A helical methionine, surrounded by hydrophobic binder side chains, lay at the heart of the site on adenosylmethionine decarboxylase from Pseudomonadota. The binder was a nanobody (VHH).

Target sequence: MDGLHLCAEWHDCAATALLRDRDTLREAGVRAAREAGLSVVGEVFHAFPEPGGVTGVVLLAESHLALHTWPELAAVTLDVYVCNRSGDHSRQARQVLATLRAMLSPARVEEREIMRGALGRPPAVPPASPA

Starting nanobody sequence: EVQLVESGGGLVQAGGSLRLFCAASGFDYDVVATAWLRQAPGKRREWVALIFASGSTIYAKSVKDRFTISRDNAKNTVSLQMNSLKPEDTAIYFCAKFLIRGGTATISWGQGTQVTVSS

Structures and outcomes were computed rather than measured, with each edit's effect inferred from how the predicted interface scored. Residues were numbered sequentially along each chain, not by an antibody scheme.

In the starting model, that methionine, target Met103, was covered by binder Trp47 from the framework and by Leu50 and Ile58 from CDR2. CDR2 also lay against the target helix bearing Arg31 and Glu35, while CDR3 followed the helix bearing Gln95, Ala98 and Ala102. Each variant was made from, and compared with, the best design so far, called the incumbent.

## Variant 1: G103D

The CDR3 edit G103D was predicted to improve binding and was carried forward. Binder Gly103 had only grazed target Arg94, and the aspartate made similarly marginal contact with Arg91 and Arg94. A negative charge near these arginines may have helped, although no salt bridge appeared in this model.

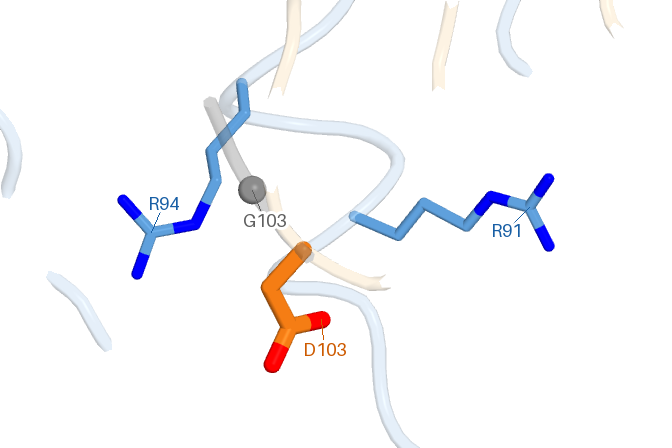
G103D is shown near target Arg91 and Arg94, with the old binder laid onto the new pose, the old residue in gray, the new in orange and the target's residues in blue. These views use one predicted model apiece and draw its polar contacts as dashes; the text counts only contacts that most of the models share.

## Variant 2: I58Y

I58Y, in CDR2, gave a far poorer predicted binder and was dropped. Binder Ile58 had rested against target Glu27, Ala28, Arg31 and Met103, spanning both helices. The variant could not be placed reliably on the target, so its contacts were unknown; the tyrosine ring may have been too large for this space.

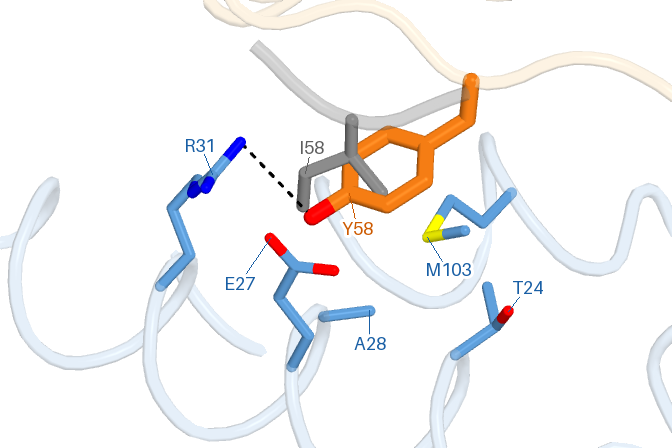
I58Y is shown with target Thr24, Glu27, Ala28, Arg31 and Met103.

## Variant 3: F52K

With F52K, also in CDR2, the modelled interaction got much weaker, and the incumbent stood. The ring of binder Phe52 had lain against target Arg31, Ala32, Glu35 and Thr99, whereas the variant had no dependable binding geometry. Lysine could in principle pair with Glu35, but it probably lost the ring's broad packing surface while bringing a positive charge close to Arg31.

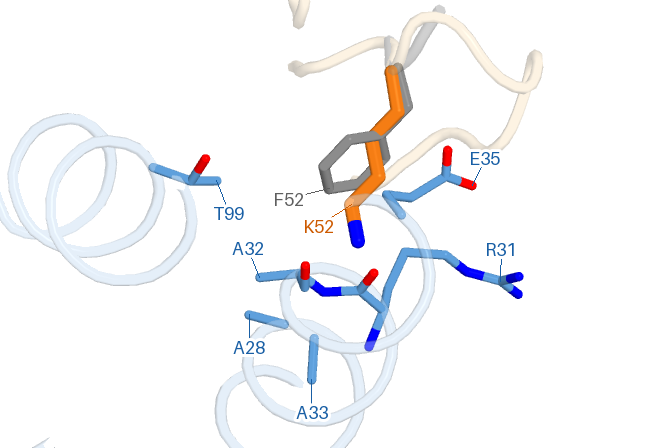
The F52K variant is laid onto the earlier design's pose, beside target Ala28, Arg31, Ala32, Ala33, Glu35 and Thr99.

## Variant 4: F98L

F98L, in CDR3, produced a large predicted gain and joined G103D in the incumbent. Binder Phe98 had contacted target Thr99 and Ala102, while the leucine packed against Thr99 alone. The contacts did not explain the gain, but a smaller aliphatic side chain may have let the nanobody settle more comfortably against the helix.

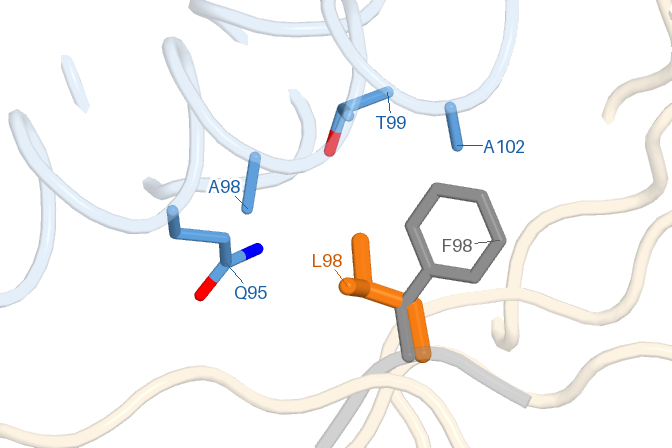
F98L is shown with target Gln95, Ala98, Thr99 and Ala102.

## Variant 5: F52L

F52L was inferior by the score and was not kept. The leucine still reached target Arg31 and Glu35, but not Ala32 or Thr99. Binder Ile58 also lost target Met103, and binder Arg44 lost target Ala107. New backbone hydrogen bonds, from binder Ala53 and Ser54 to target Glu35 and from binder Gly102 to target Arg91, apparently did not make up for the missing packing.

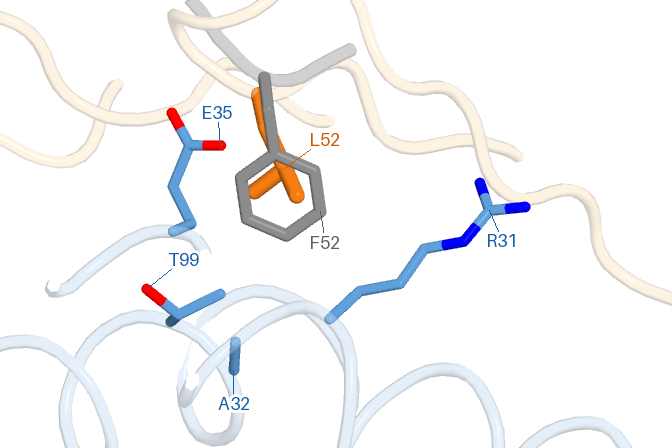
F52L is shown among target Arg31, Ala32, Glu35 and Thr99.

## Variant 6: F52V

F52V was predicted to impair binding severely, so Phe52 stayed. Of the ring's target partners, valine retained only Glu35. The surrounding changes resembled those with leucine, including the separation of binder Ile58 from target Met103, and binder Arg44 additionally lost its hydrogen bond to the backbone of target Asp12. The order of phenylalanine, leucine and valine, together with the lysine result, suggested that this position needed a large hydrophobic surface.

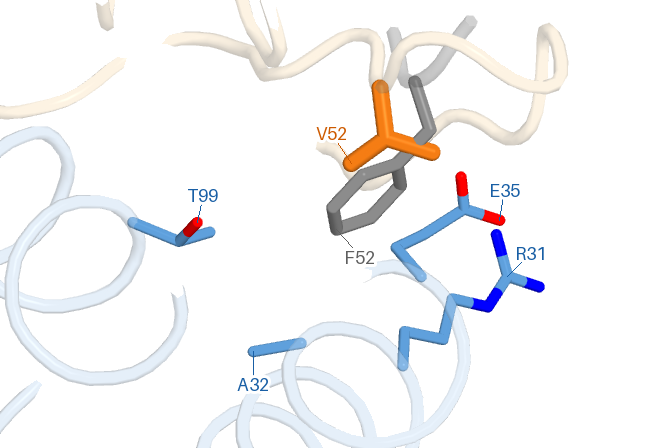
F52V is shown among target Arg31, Ala32, Glu35 and Thr99.

## Variant 7: D103G

The reversion D103G left the modelled interaction about as strong as before, and the incumbent kept Asp103. The aspartate had only brushed target Arg91 and Arg94, while the glycine made a backbone hydrogen bond to Arg94. That bond may have offset the lost charge, or the aspartate may have mattered less once binder Leu98 was present.

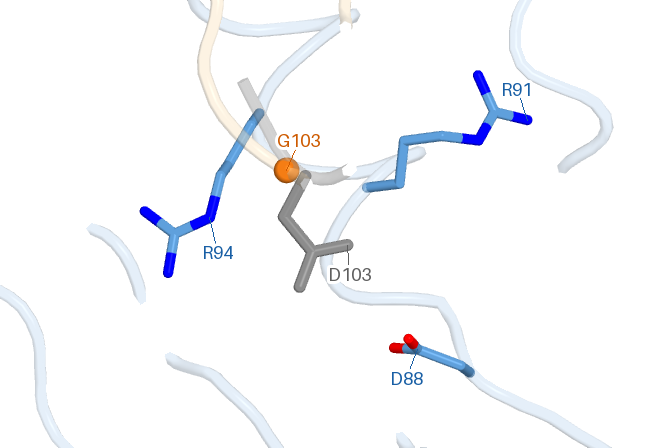
D103G is shown near target Asp88, Arg91 and Arg94.

## Variant 8: Y59L

Y59L, in CDR2, was about equal by the score and was not adopted. Tyrosine and leucine alike made only glancing contact with target Thr24. Unlike its binder neighbour Ile58, this side chain seemed to contribute little to the interface.

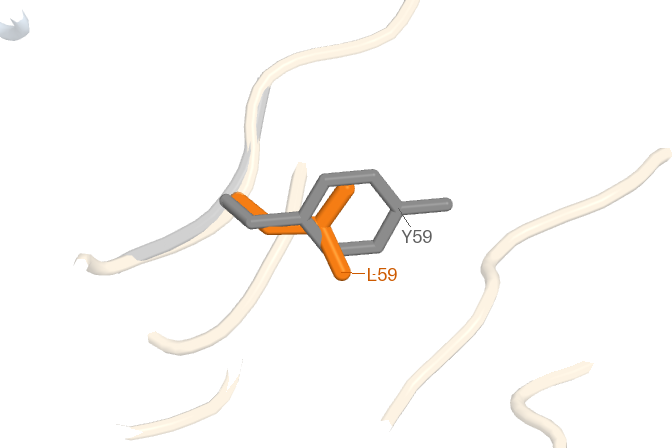
Y59L is shown with no target residue close enough to be drawn.

## Variant 9: L98Y

L98Y brought a large predicted loss, and Leu98 was retained. The tyrosine leaned on target Ala102 instead of Thr99, and binder Arg44 lost its contact with target Ala107. Both aromatic residues tried here fared far worse than leucine, which suggested that a bulky, rigid ring fitted poorly against this stretch of helix.

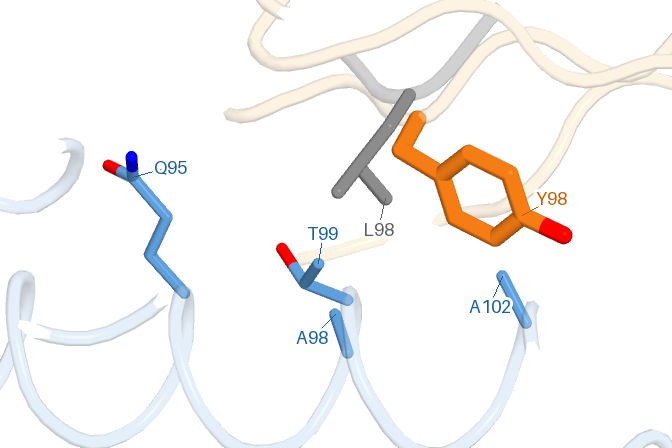
L98Y is shown with target Gln95, Ala98, Thr99 and Ala102.

## Variant 10: L50V

The CDR2 edit L50V made a poorer predicted binder and was set aside. Binder Leu50 had packed against target Met103, which the shorter valine scarcely reached, and binder Phe52 also lost contact with target Ala32. Shortening this side chain probably loosened the hydrophobic cluster around the methionine.

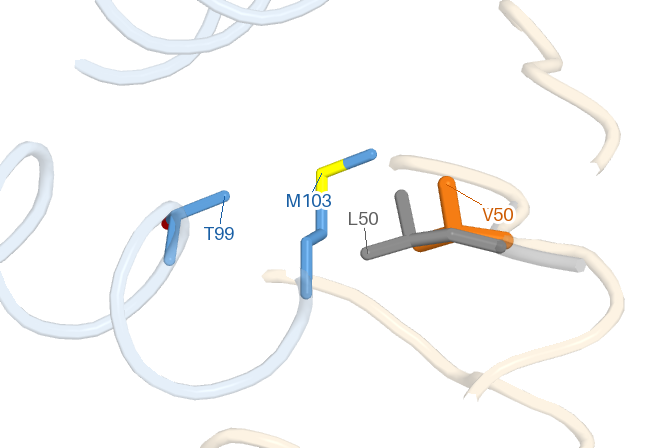
L50V is shown beside target Thr99 and Met103.

## Variant 11: A105V

With A105V, in CDR3, the modelled interaction got stronger, and the variant became the incumbent. Binder Ala105 had only skimmed target Arg94 and Ala98, whereas valine sat against Gln95 and Ala98. Binder Asp103 also gained a salt bridge with target Arg94, although binder Ile100 gave up its contact with Gln95. The benefit could have come from the added packing, the salt bridge or both.

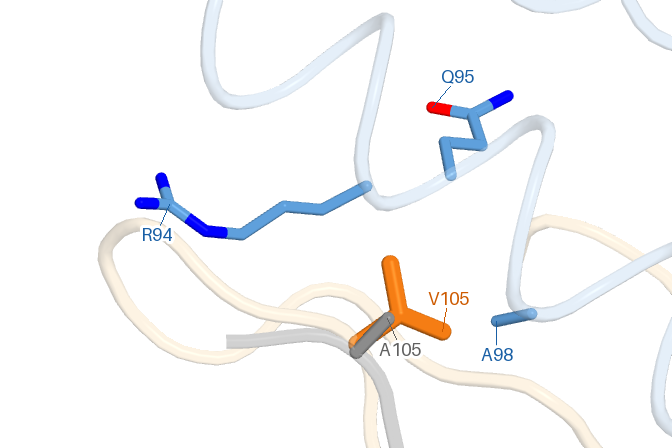
A105V is shown with target Arg94, Gln95 and Ala98.

## Variant 12: S56D

S56D, in CDR2, made no clear difference to predicted binding and was not kept. Binder Ser56 had formed a hydrogen bond with target Arg31, and the aspartate lay against the same arginine without forming a salt bridge. One modest interaction appeared to have replaced another, despite the complementary charge.

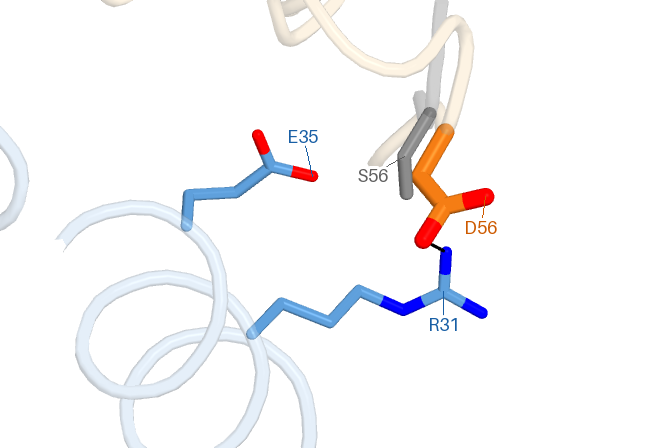
S56D is shown near target Arg31 and Glu35.

## Variant 13: I100T

The CDR3 edit I100T scored about level with the incumbent, which stayed in place. Both side chains packed against target Arg91. Binder Asp103 lost its salt bridge and backbone hydrogen bond to target Arg94 and came near the like charge of target Asp88. Meanwhile, binder Leu98 lost target Ala102, and binder Val105 gained contact with Arg94. These mostly unfavorable changes did not readily explain the neutral outcome.

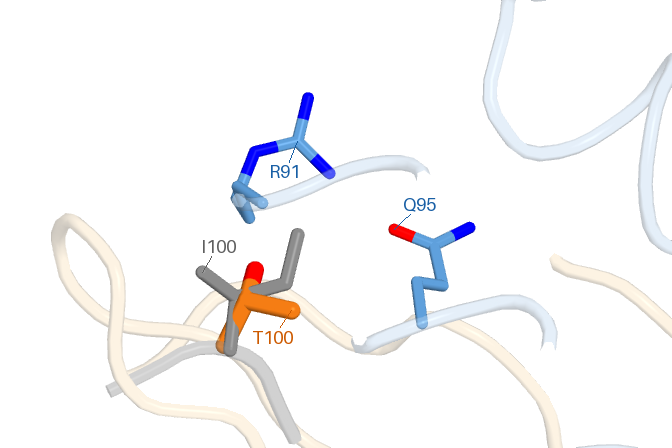
I100T is shown beside target Arg91 and Gln95.

## Variant 14: L50M

L50M yielded neither a predicted gain nor a loss, and Leu50 remained. The methionine kept the contact with target Met103 and extended to Thr99. Binder Ser56 gained packing against target Arg31, while binder Thr57 lost its backbone hydrogen bond to that arginine and binder Phe52 lost target Ala32. Taken with L50V, this suggested that reaching Met103 mattered more than the exact shape of the side chain.

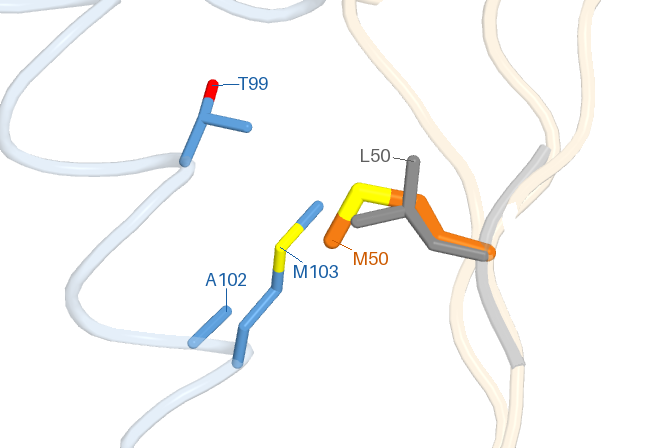
L50M is shown with target Thr99, Ala102 and Met103.

## Variant 15: T104Q

T104Q, in CDR3, was a comparable predicted binder and was not carried forward. Binder Thr104 had been at the edge of contact with target Arg91 and Arg94, and the glutamine merely grazed Arg94. The position appeared to be peripheral with either polar side chain.

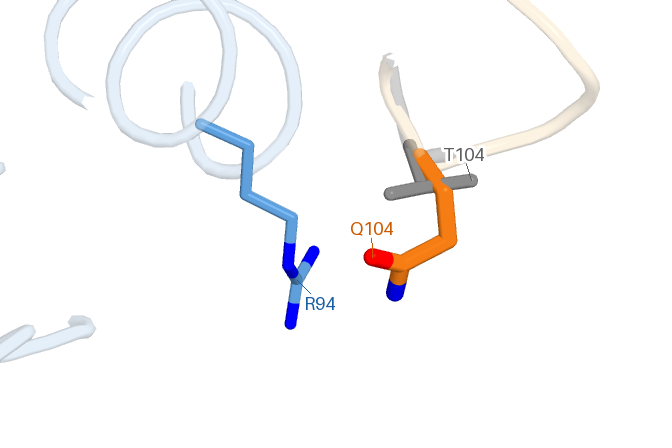
T104Q is shown near target Arg94.

## The resulting design and the target's preferences

The best design overall carried G103D/F98L/A105V and was a far better predicted binder than the start, with a confidently modelled interface.

Final nanobody sequence: EVQLVESGGGLVQAGGSLRLFCAASGFDYDVVATAWLRQAPGKRREWVALIFASGSTIYAKSVKDRFTISRDNAKNTVSLQMNSLKPEDTAIYFCAKLLIRGDTVTISWGQGTQVTVSS

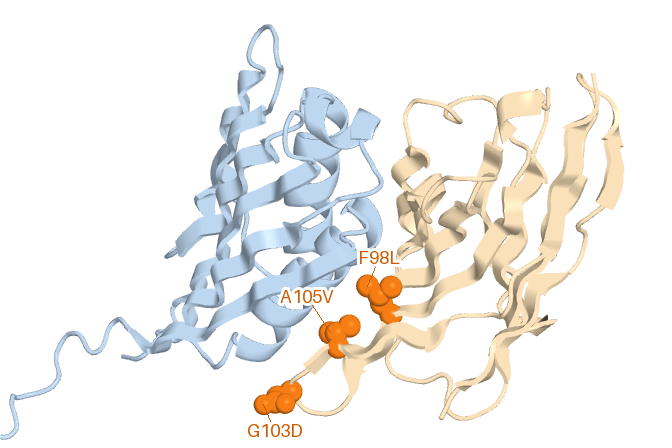
The whole final complex is shown with the target in pale blue, the binder in pale orange and the side chains that differ from the start as orange spheres.

The predictions favored a hydrophobic core in which binder Trp47, Leu50 and Ile58 enclosed target Met103, while binder Phe52 bridged the two helices. Position 52 did best with phenylalanine, and position 50 with a nonpolar side chain of sufficient reach, either leucine or methionine. Around this core, binder Ser54 formed a hydrogen bond with target Glu35, binder Ser56 and Thr57 with target Arg31, and binder Arg44 with the backbone of target Asp12 and Cys13. Trp47 and all of these polar residues except Ser56 were never varied, so their importance rested on contacts alone.

In CDR3, the predictions favored moderately sized aliphatic residues: leucine at 98, which in the final model met target Ala98, Thr99 and Ala102, and valine at 105, against target Gln95 and Ala98. An aspartate at binder position 103 suited target Arg94, although its advantage was not consistent, and positions 56, 59, 100 and 104 each tolerated the one alternative tried. The choices to avoid, by these predictions, were an aromatic ring at 98, tyrosine at 58, lysine or a smaller aliphatic residue at 52, and a side chain as short as valine at 50.